Researcher: The target is the RuvA C-terminal domain protein from Leptospira interrogans: MSGSSKESSVILTSLLQSPEEMAFSKKRETVILGLVQLGFEEKTASKEVDKVLKIFSSNDPGEIIREILKSL

The starting nanobody, numbered sequentially, is: QVQLQESGGGLVQAGGSLRLSCAASGRTQGILTMGWFRQAPGKEREFVTAIDRVFGSTNYADSVKGRFTISRDNAKNTAYLQMNSLKPEDTAVYYCAGLKADITWNAGAVDYWGQGTQVTVSS

This is the structural model for those sequences.
């Protein structure tokens, strides 16, 4: 039986992902891919998306992208 | 910063077609929207069309709907304007325009301008 290691916790979390967590992950990925289409390196895009989502909420990936571009 | 370069202008007879290109270079990551304005002699620069580089959403001035088609190729950072059924009133300098995140299409909101390419439609 897996112990209380950090890896065991991560694996369990992945297996139990809720519909809300799946929707958030898909929204995040959509925004990242949109920035990559604009020419951002994926690592940079991921960083910018995670930064903006701490302080901005929207169900529209386009709104999130526009918010990121405003700050650049 | 960002440079926009238009090409494809020229002289064409009424009813003819032209295809304009606008290539963006430099820090193009910040350009969400690319489009075209035009300016006839003695007139103010007016909106023609625009395309969102991520979602492909388009907008057209009423005067060009059904005759002009905008498209993009993000790998080349290029927007294209196919102009069909050209009329003498389409004669103008055509300017490529780039916007960061502003969806307002008046000339004062444009972040980057190209140098312009002349389109002349003879009757």

Modeller: None of these binders has been made or tested; all structures and binding effects are predictions.

Researcher: The first variant puts phenylalanine in place of the binder's Gln29, isoleucine in place of Leu32 (both CDR1) and serine in place of Lys100 (CDR3). Gln29 rests on target Gly39 and Phe40, Leu32 meets target Arg66, and Lys100 grazes target Leu69. How does it fare?

Modeller: It is predicted to fare worse, so the starting design remains the incumbent. Its placement is uncertain, and no single substitution can be blamed.

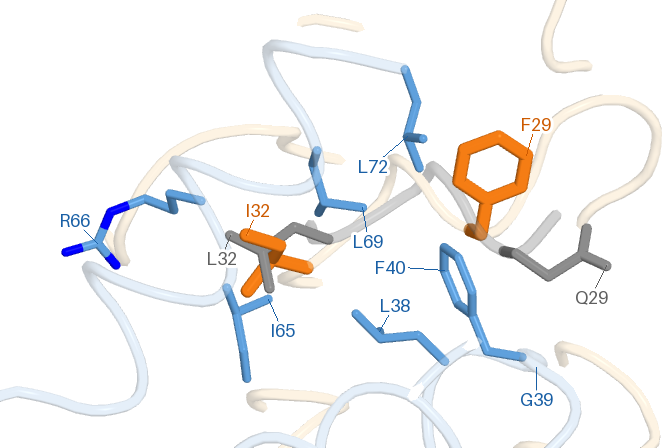
Phenylalanine 29 and isoleucine 32 near target Gly39, Phe40 and Arg66, with old side chains gray, new ones orange and target residues blue. These views use one predicted model apiece and draw its polar contacts as dashes; some don't hold up in repeat predictions, and the text doesn't count them.

Researcher: Next come leucine in place of Gln29, glycine in place of Val54 (CDR2) and glutamate in place of Ala101 (CDR3). Val54 sits against target Gly34, Leu38 and Ile65, and Ala101 against target Arg66. Is binding increased, decreased or unchanged?

Modeller: Decreased, by prediction, with no reliable docking. Glycine would leave a hydrophobic patch uncovered, though the other substitutions may contribute.

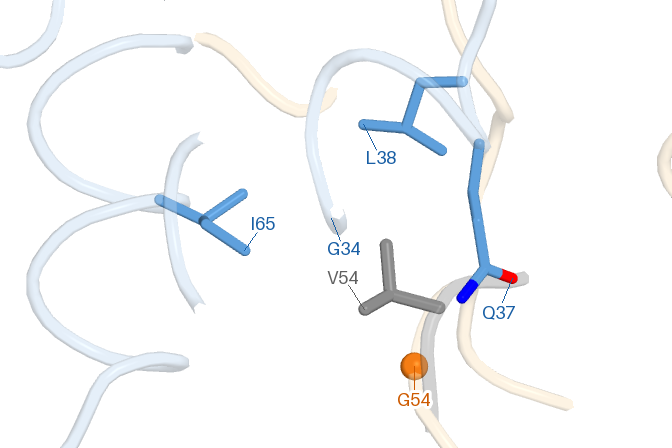
Glycine 54 near target Gly34, Leu38 and Ile65, overlaid on the earlier pose.

Researcher: Does asparagine in place of Lys100, which grazes target Leu69, affect binding on its own?

Modeller: It seems to: predicted binding weakens, and the pose becomes doubtful. Lysine's long hydrocarbon stem may offer the leucine a surface that short, polar asparagine cannot.

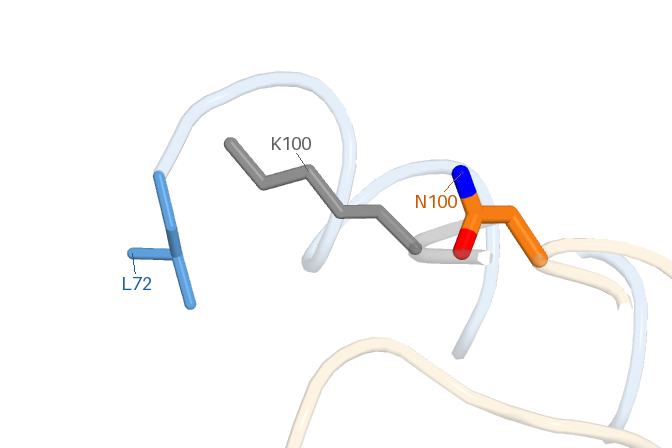
Asparagine 100 with target Leu72.

Researcher: Keep or cut serine in place of Arg53, tryptophan in place of Phe55 (both CDR2) and arginine in place of Lys100? Arg53 lies against target Leu38, and Phe55 against target Pro61 and Gly62.

Modeller: Cut; modelled binding worsens. No dependable complex emerges. Serine may reach too little and tryptophan take too much room, but their effects aren't separated.

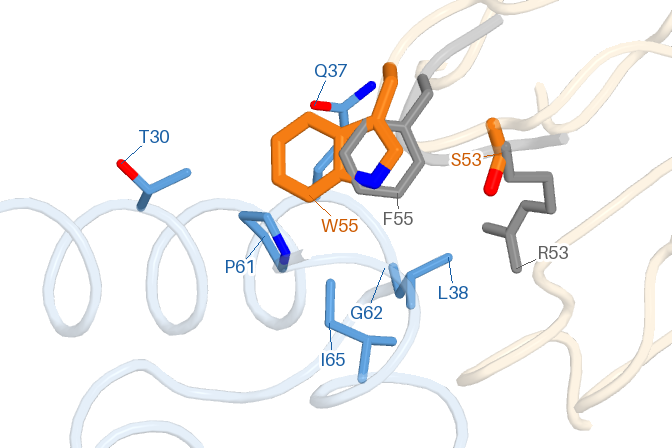
Tryptophan 55 and serine 53 near target Leu38, Pro61 and Gly62.

Researcher: How does serine in place of Leu99 fare? That CDR3 residue has no consistent contact with the target.

Modeller: Better, in the prediction, and it becomes the incumbent. Serine makes no lasting contact either, but neighbouring Lys100 now settles against target Leu69, while framework Asn74 loses its hydrogen bond to target Gln37. The benefit is probably indirect, through the shape of the loop.

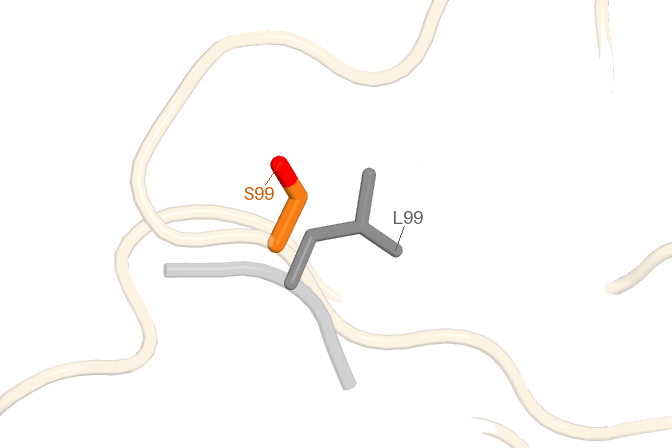
Serine 99, with no target residue close enough to draw.

Researcher: Now take glutamine in place of Leu32, asparagine in place of Asp52 (CDR2) and glycine in place of Ala101. Leu32 leans on target Arg66, Ala101 now only brushes it, and Asp52 has no regular partner on the target. How would you classify the effect?

Modeller: Predicted binding is increased, and all three carry forward. Gln32 hydrogen-bonds to the backbone of target Gly62 and rests against Ile65. Asn52 makes no stable contact, and Gly101 still brushes target Arg66. Glutamine's amide suits an accessible backbone group, a plausible explanation, although the gain belongs to the set.

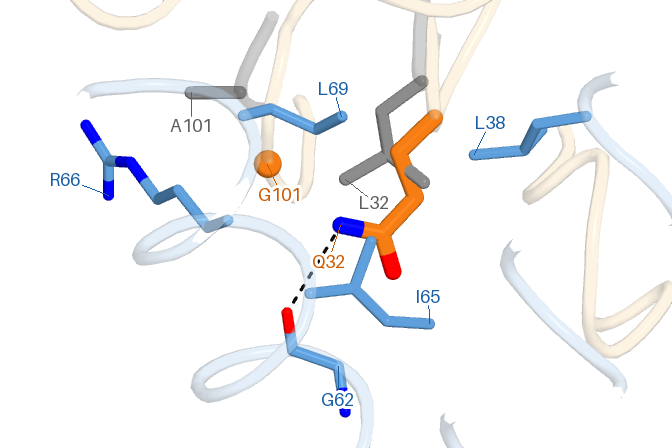
Glutamine 32 and glycine 101 near target Gly62, Ile65 and Arg66.

Researcher: Does aspartate in place of Gly30, a CDR1 residue just touching target Leu69, affect binding?

Modeller: It seems to: computed binding weakens sharply, so the incumbent stays. Aspartate also just touches that leucine, while the binder's Phe55 gains target Thr30 and loses Gly62. A charge beside a hydrophobic side chain may be costly and shift the fit.

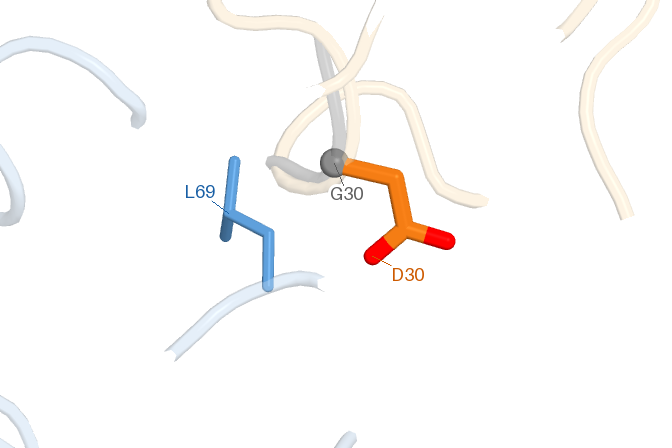
Aspartate 30 beside target Leu69.

Researcher: What's your call on glutamate in place of Arg53, which lies against target Leu38?

Modeller: Cut; predicted binding is much worse, and no convincing pose remains. Arginine's long stem probably covers the leucine while keeping its charge clear. Glutamate is shorter and reverses that charge, and either could matter.

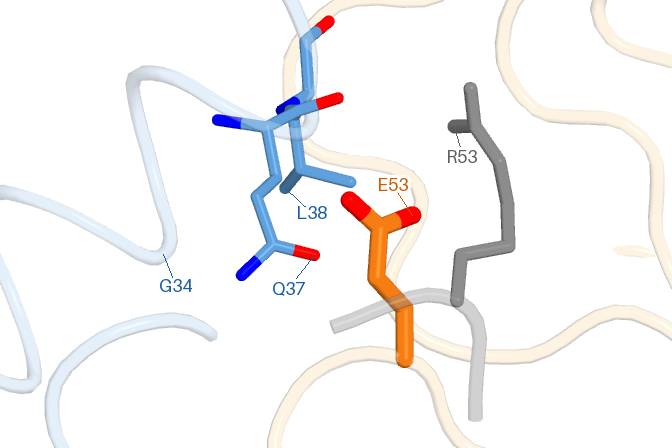
Glutamate 53 near target Gly34, Gln37 and Leu38, overlaid on the earlier pose.

Researcher: How does glutamate in place of Ile31 compare with the incumbent? This CDR1 isoleucine lightly touches target Leu38 and Leu69.

Modeller: It is expected to fare far worse, with its position on the target unresolved. Such light contacts hardly explain that. Isoleucine may support the loop, or a carboxylate may be unwelcome near the leucines.

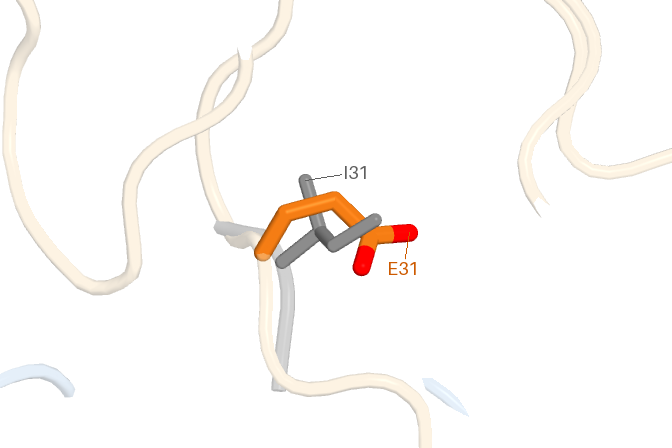
Glutamate 31 overlaid on the earlier pose, with no target residue close enough to draw.

Researcher: Classify serine in place of Ile31, glutamate in place of Arg53 and lysine in place of Gly101. The originals touch the target's leucines, with Gly101 skimming target Arg66.

Modeller: Greatly decreased in the model, without a trustworthy placement. Glutamate at 53 is already damaging alone, so this says little about the other two.

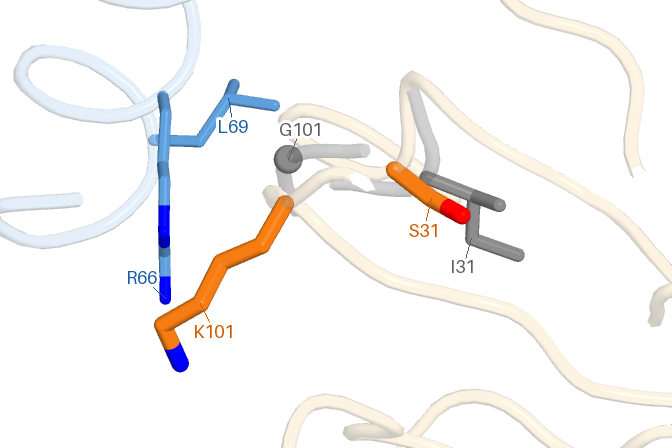
Lysine 101 and serine 31 with target Arg66 and Leu69, overlaid on the earlier pose.

Researcher: Does leucine in place of Ala109 matter? It's a CDR3 position with no persistent target contact.

Modeller: It seems to: predicted binding weakens, and alanine stays. Leucine finds no partner on the target either, so the contacts don't explain the loss.

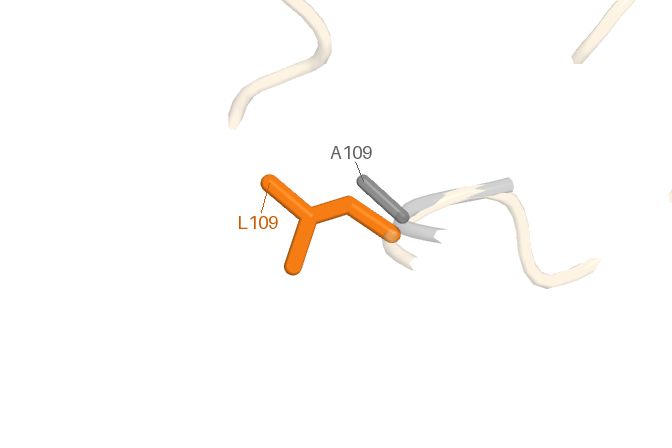
Leucine 109, with no target residue close enough to draw.

Researcher: Keep or cut isoleucine in place of Thr28, which grazes target Leu38 from CDR1?

Modeller: Cut; computed binding worsens. Isoleucine doesn't maintain even that light contact. Threonine's hydroxyl may help arrange the loop, and added hydrophobicity brings no new packing.

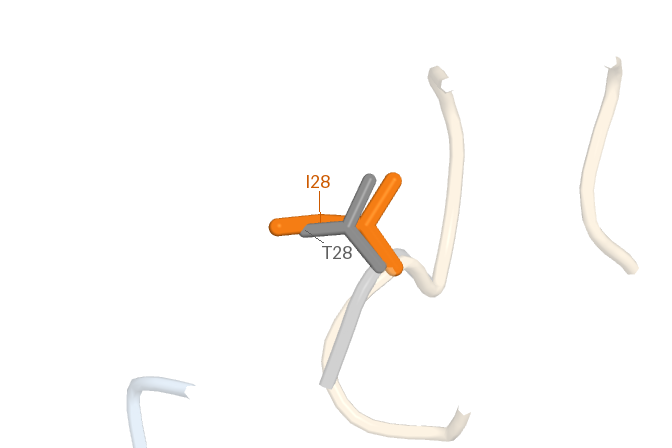
Isoleucine 28, with no target residue close enough to draw.

Researcher: How does phenylalanine in place of Val54 fare? Valine nestles among target Gly34, Leu38 and Ile65.

Modeller: Far worse, by prediction, and the docking becomes unreliable. Target Gly34 lets a small branched side chain approach the helix closely, and an aromatic ring probably cannot fit there.

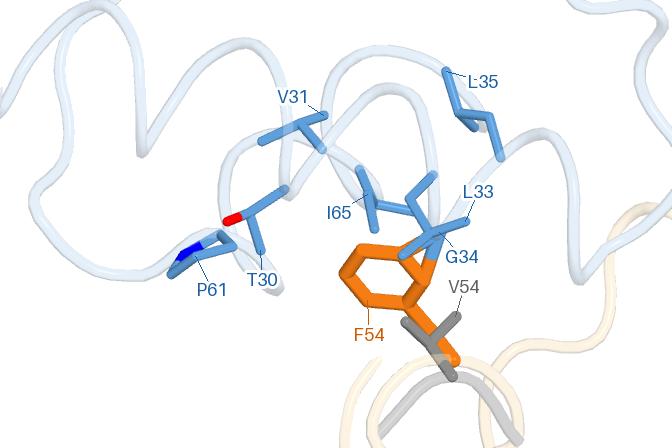
Phenylalanine 54 near target Thr30, Gly34, Pro61 and Ile65.

Researcher: Consider proline in place of Gly30, tyrosine in place of Arg53 and histidine in place of Gly101. The originals meet target Leu69, Leu38 and Arg66 respectively, the glycines only lightly. Increased, decreased or unchanged?

Modeller: Predicted binding is strongly decreased, with no settled arrangement. Proline restricts the backbone and the aromatic rings add bulk, but any of them could be responsible.

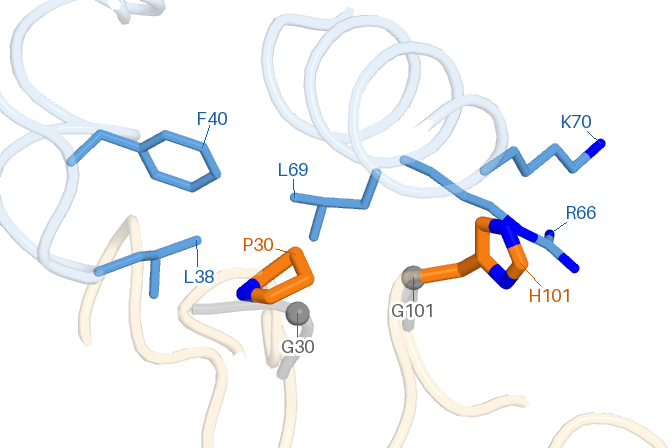
Histidine 101 and proline 30 near target Arg66 and Leu69, overlaid on the earlier pose.

Researcher: Is binding affected by tyrosine in place of Thr28, histidine in place of Gln29 and tyrosine in place of Phe55? Thr28 grazes target Leu38. Gln29 now hydrogen-bonds to target Gly39's backbone while resting on Gly39 and Phe40, and Phe55 covers target Pro61, Gly62 and Ile65.

Modeller: It seems so: modelled binding weakens greatly, and the pose is uncertain. Histidine might miss the backbone bond, or tyrosine's hydroxyl might suit the nonpolar patch poorly; neither is isolated.

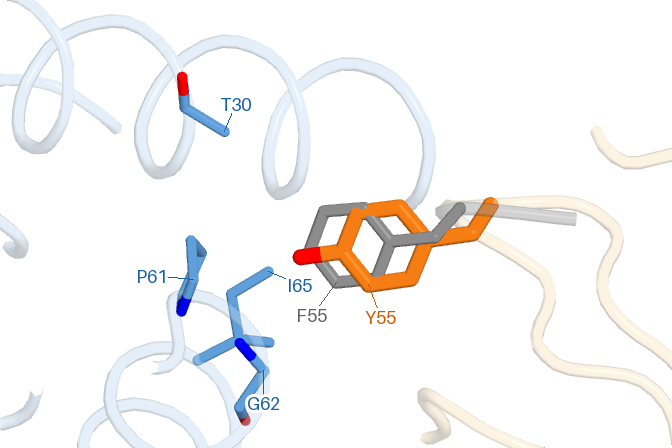
Tyrosine 55 near target Thr30, Pro61, Gly62 and Ile65.

Researcher: What's the call on glycine in place of Phe55, the ring over target Pro61, Gly62 and Ile65?

Modeller: Cut; expected binding falls steeply, leaving no credible complex. A flat ring suits a helix surface made of proline and glycine, and removing it probably costs an anchor.

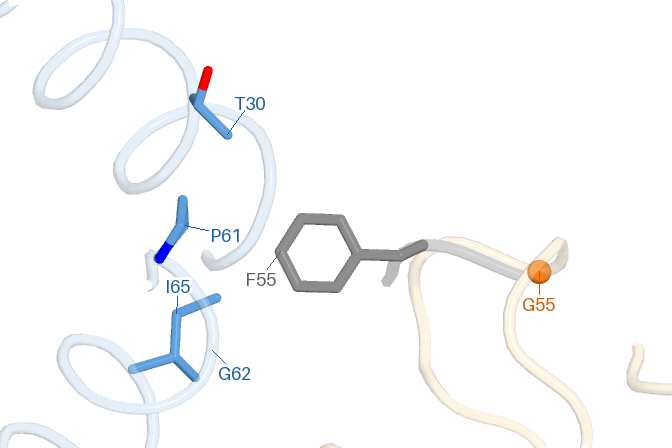
Glycine 55 near target Pro61, Gly62 and Ile65, overlaid on the earlier pose.

Researcher: How does a variant fare with tryptophan in place of Gln29, serine in place of Gln32 and phenylalanine in place of Lys100? The glutamines bond to the target backbone at Gly39 and Gly62, and Lys100 rests on target Leu69.

Modeller: It is predicted to fare far worse, with no clear binding position. Both backbone hydrogen bonds are at risk, though the three effects can't be untangled.

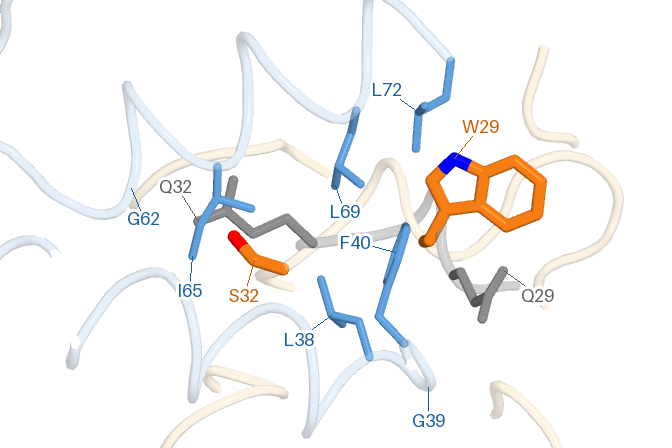
Tryptophan 29 and serine 32 near target Gly39, Phe40, Gly62 and Ile65.

Researcher: Classify alanine in place of Gly30, which just touches target Leu69.

Modeller: Increased, according to the prediction, and it becomes the incumbent. Alanine's touch on the leucine is still light, so the contacts don't account for the gain. A methyl group may steady the loop without bringing aspartate's charge.

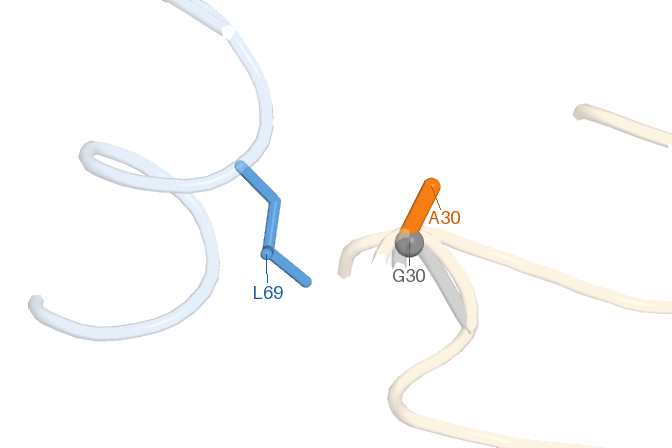
Alanine 30 beside target Leu69.

Researcher: Which design is best overall?

Modeller: That one, carrying Ala30, Gln32, Asn52, Ser99 and Gly101. It is predicted to bind far better than the start, with moderate confidence in its interface. Its sequence is: QVQLQESGGGLVQAGGSLRLSCAASGRTQAIQTMGWFRQAPGKEREFVTAINRVFGSTNYADSVKGRFTISRDNAKNTAYLQMNSLKPEDTAVYYCAGSKGDITWNAGAVDYWGQGTQVTVSS

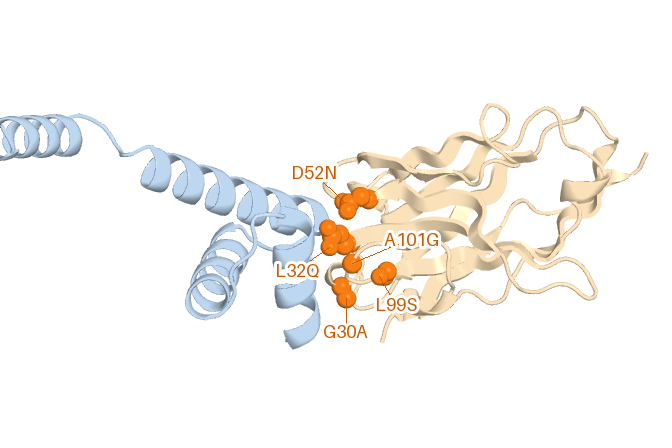
The final complex, target pale blue and binder pale orange, with side chains that differ from the start as orange spheres.

Researcher: What does this target want from a binder?

Modeller: The predictions favor close coverage of a largely hydrophobic, helical surface. In CDR2, that means a compact valine at 54 against target Gly34, Leu38 and Ile65, a phenylalanine ring at 55 over target Pro61, Gly62 and Ile65, and a long arginine at 53 along target Leu38. In CDR3, lysine at 100 covers target Leu69.

In CDR1, they favor glutamine at 29 against target Leu38, Gly39 and Phe40, and glutamine at 32 bonding to target Gly62's backbone, though neither is varied alone. Small, uncharged residues suit binder positions 30 and 99.

They disfavor acidic side chains at 30, 31 and 53, an aromatic ring at 54, losing the ring at 55, asparagine at 100, and extra hydrophobic bulk at 28 or 109, where it finds nothing on the target to hold.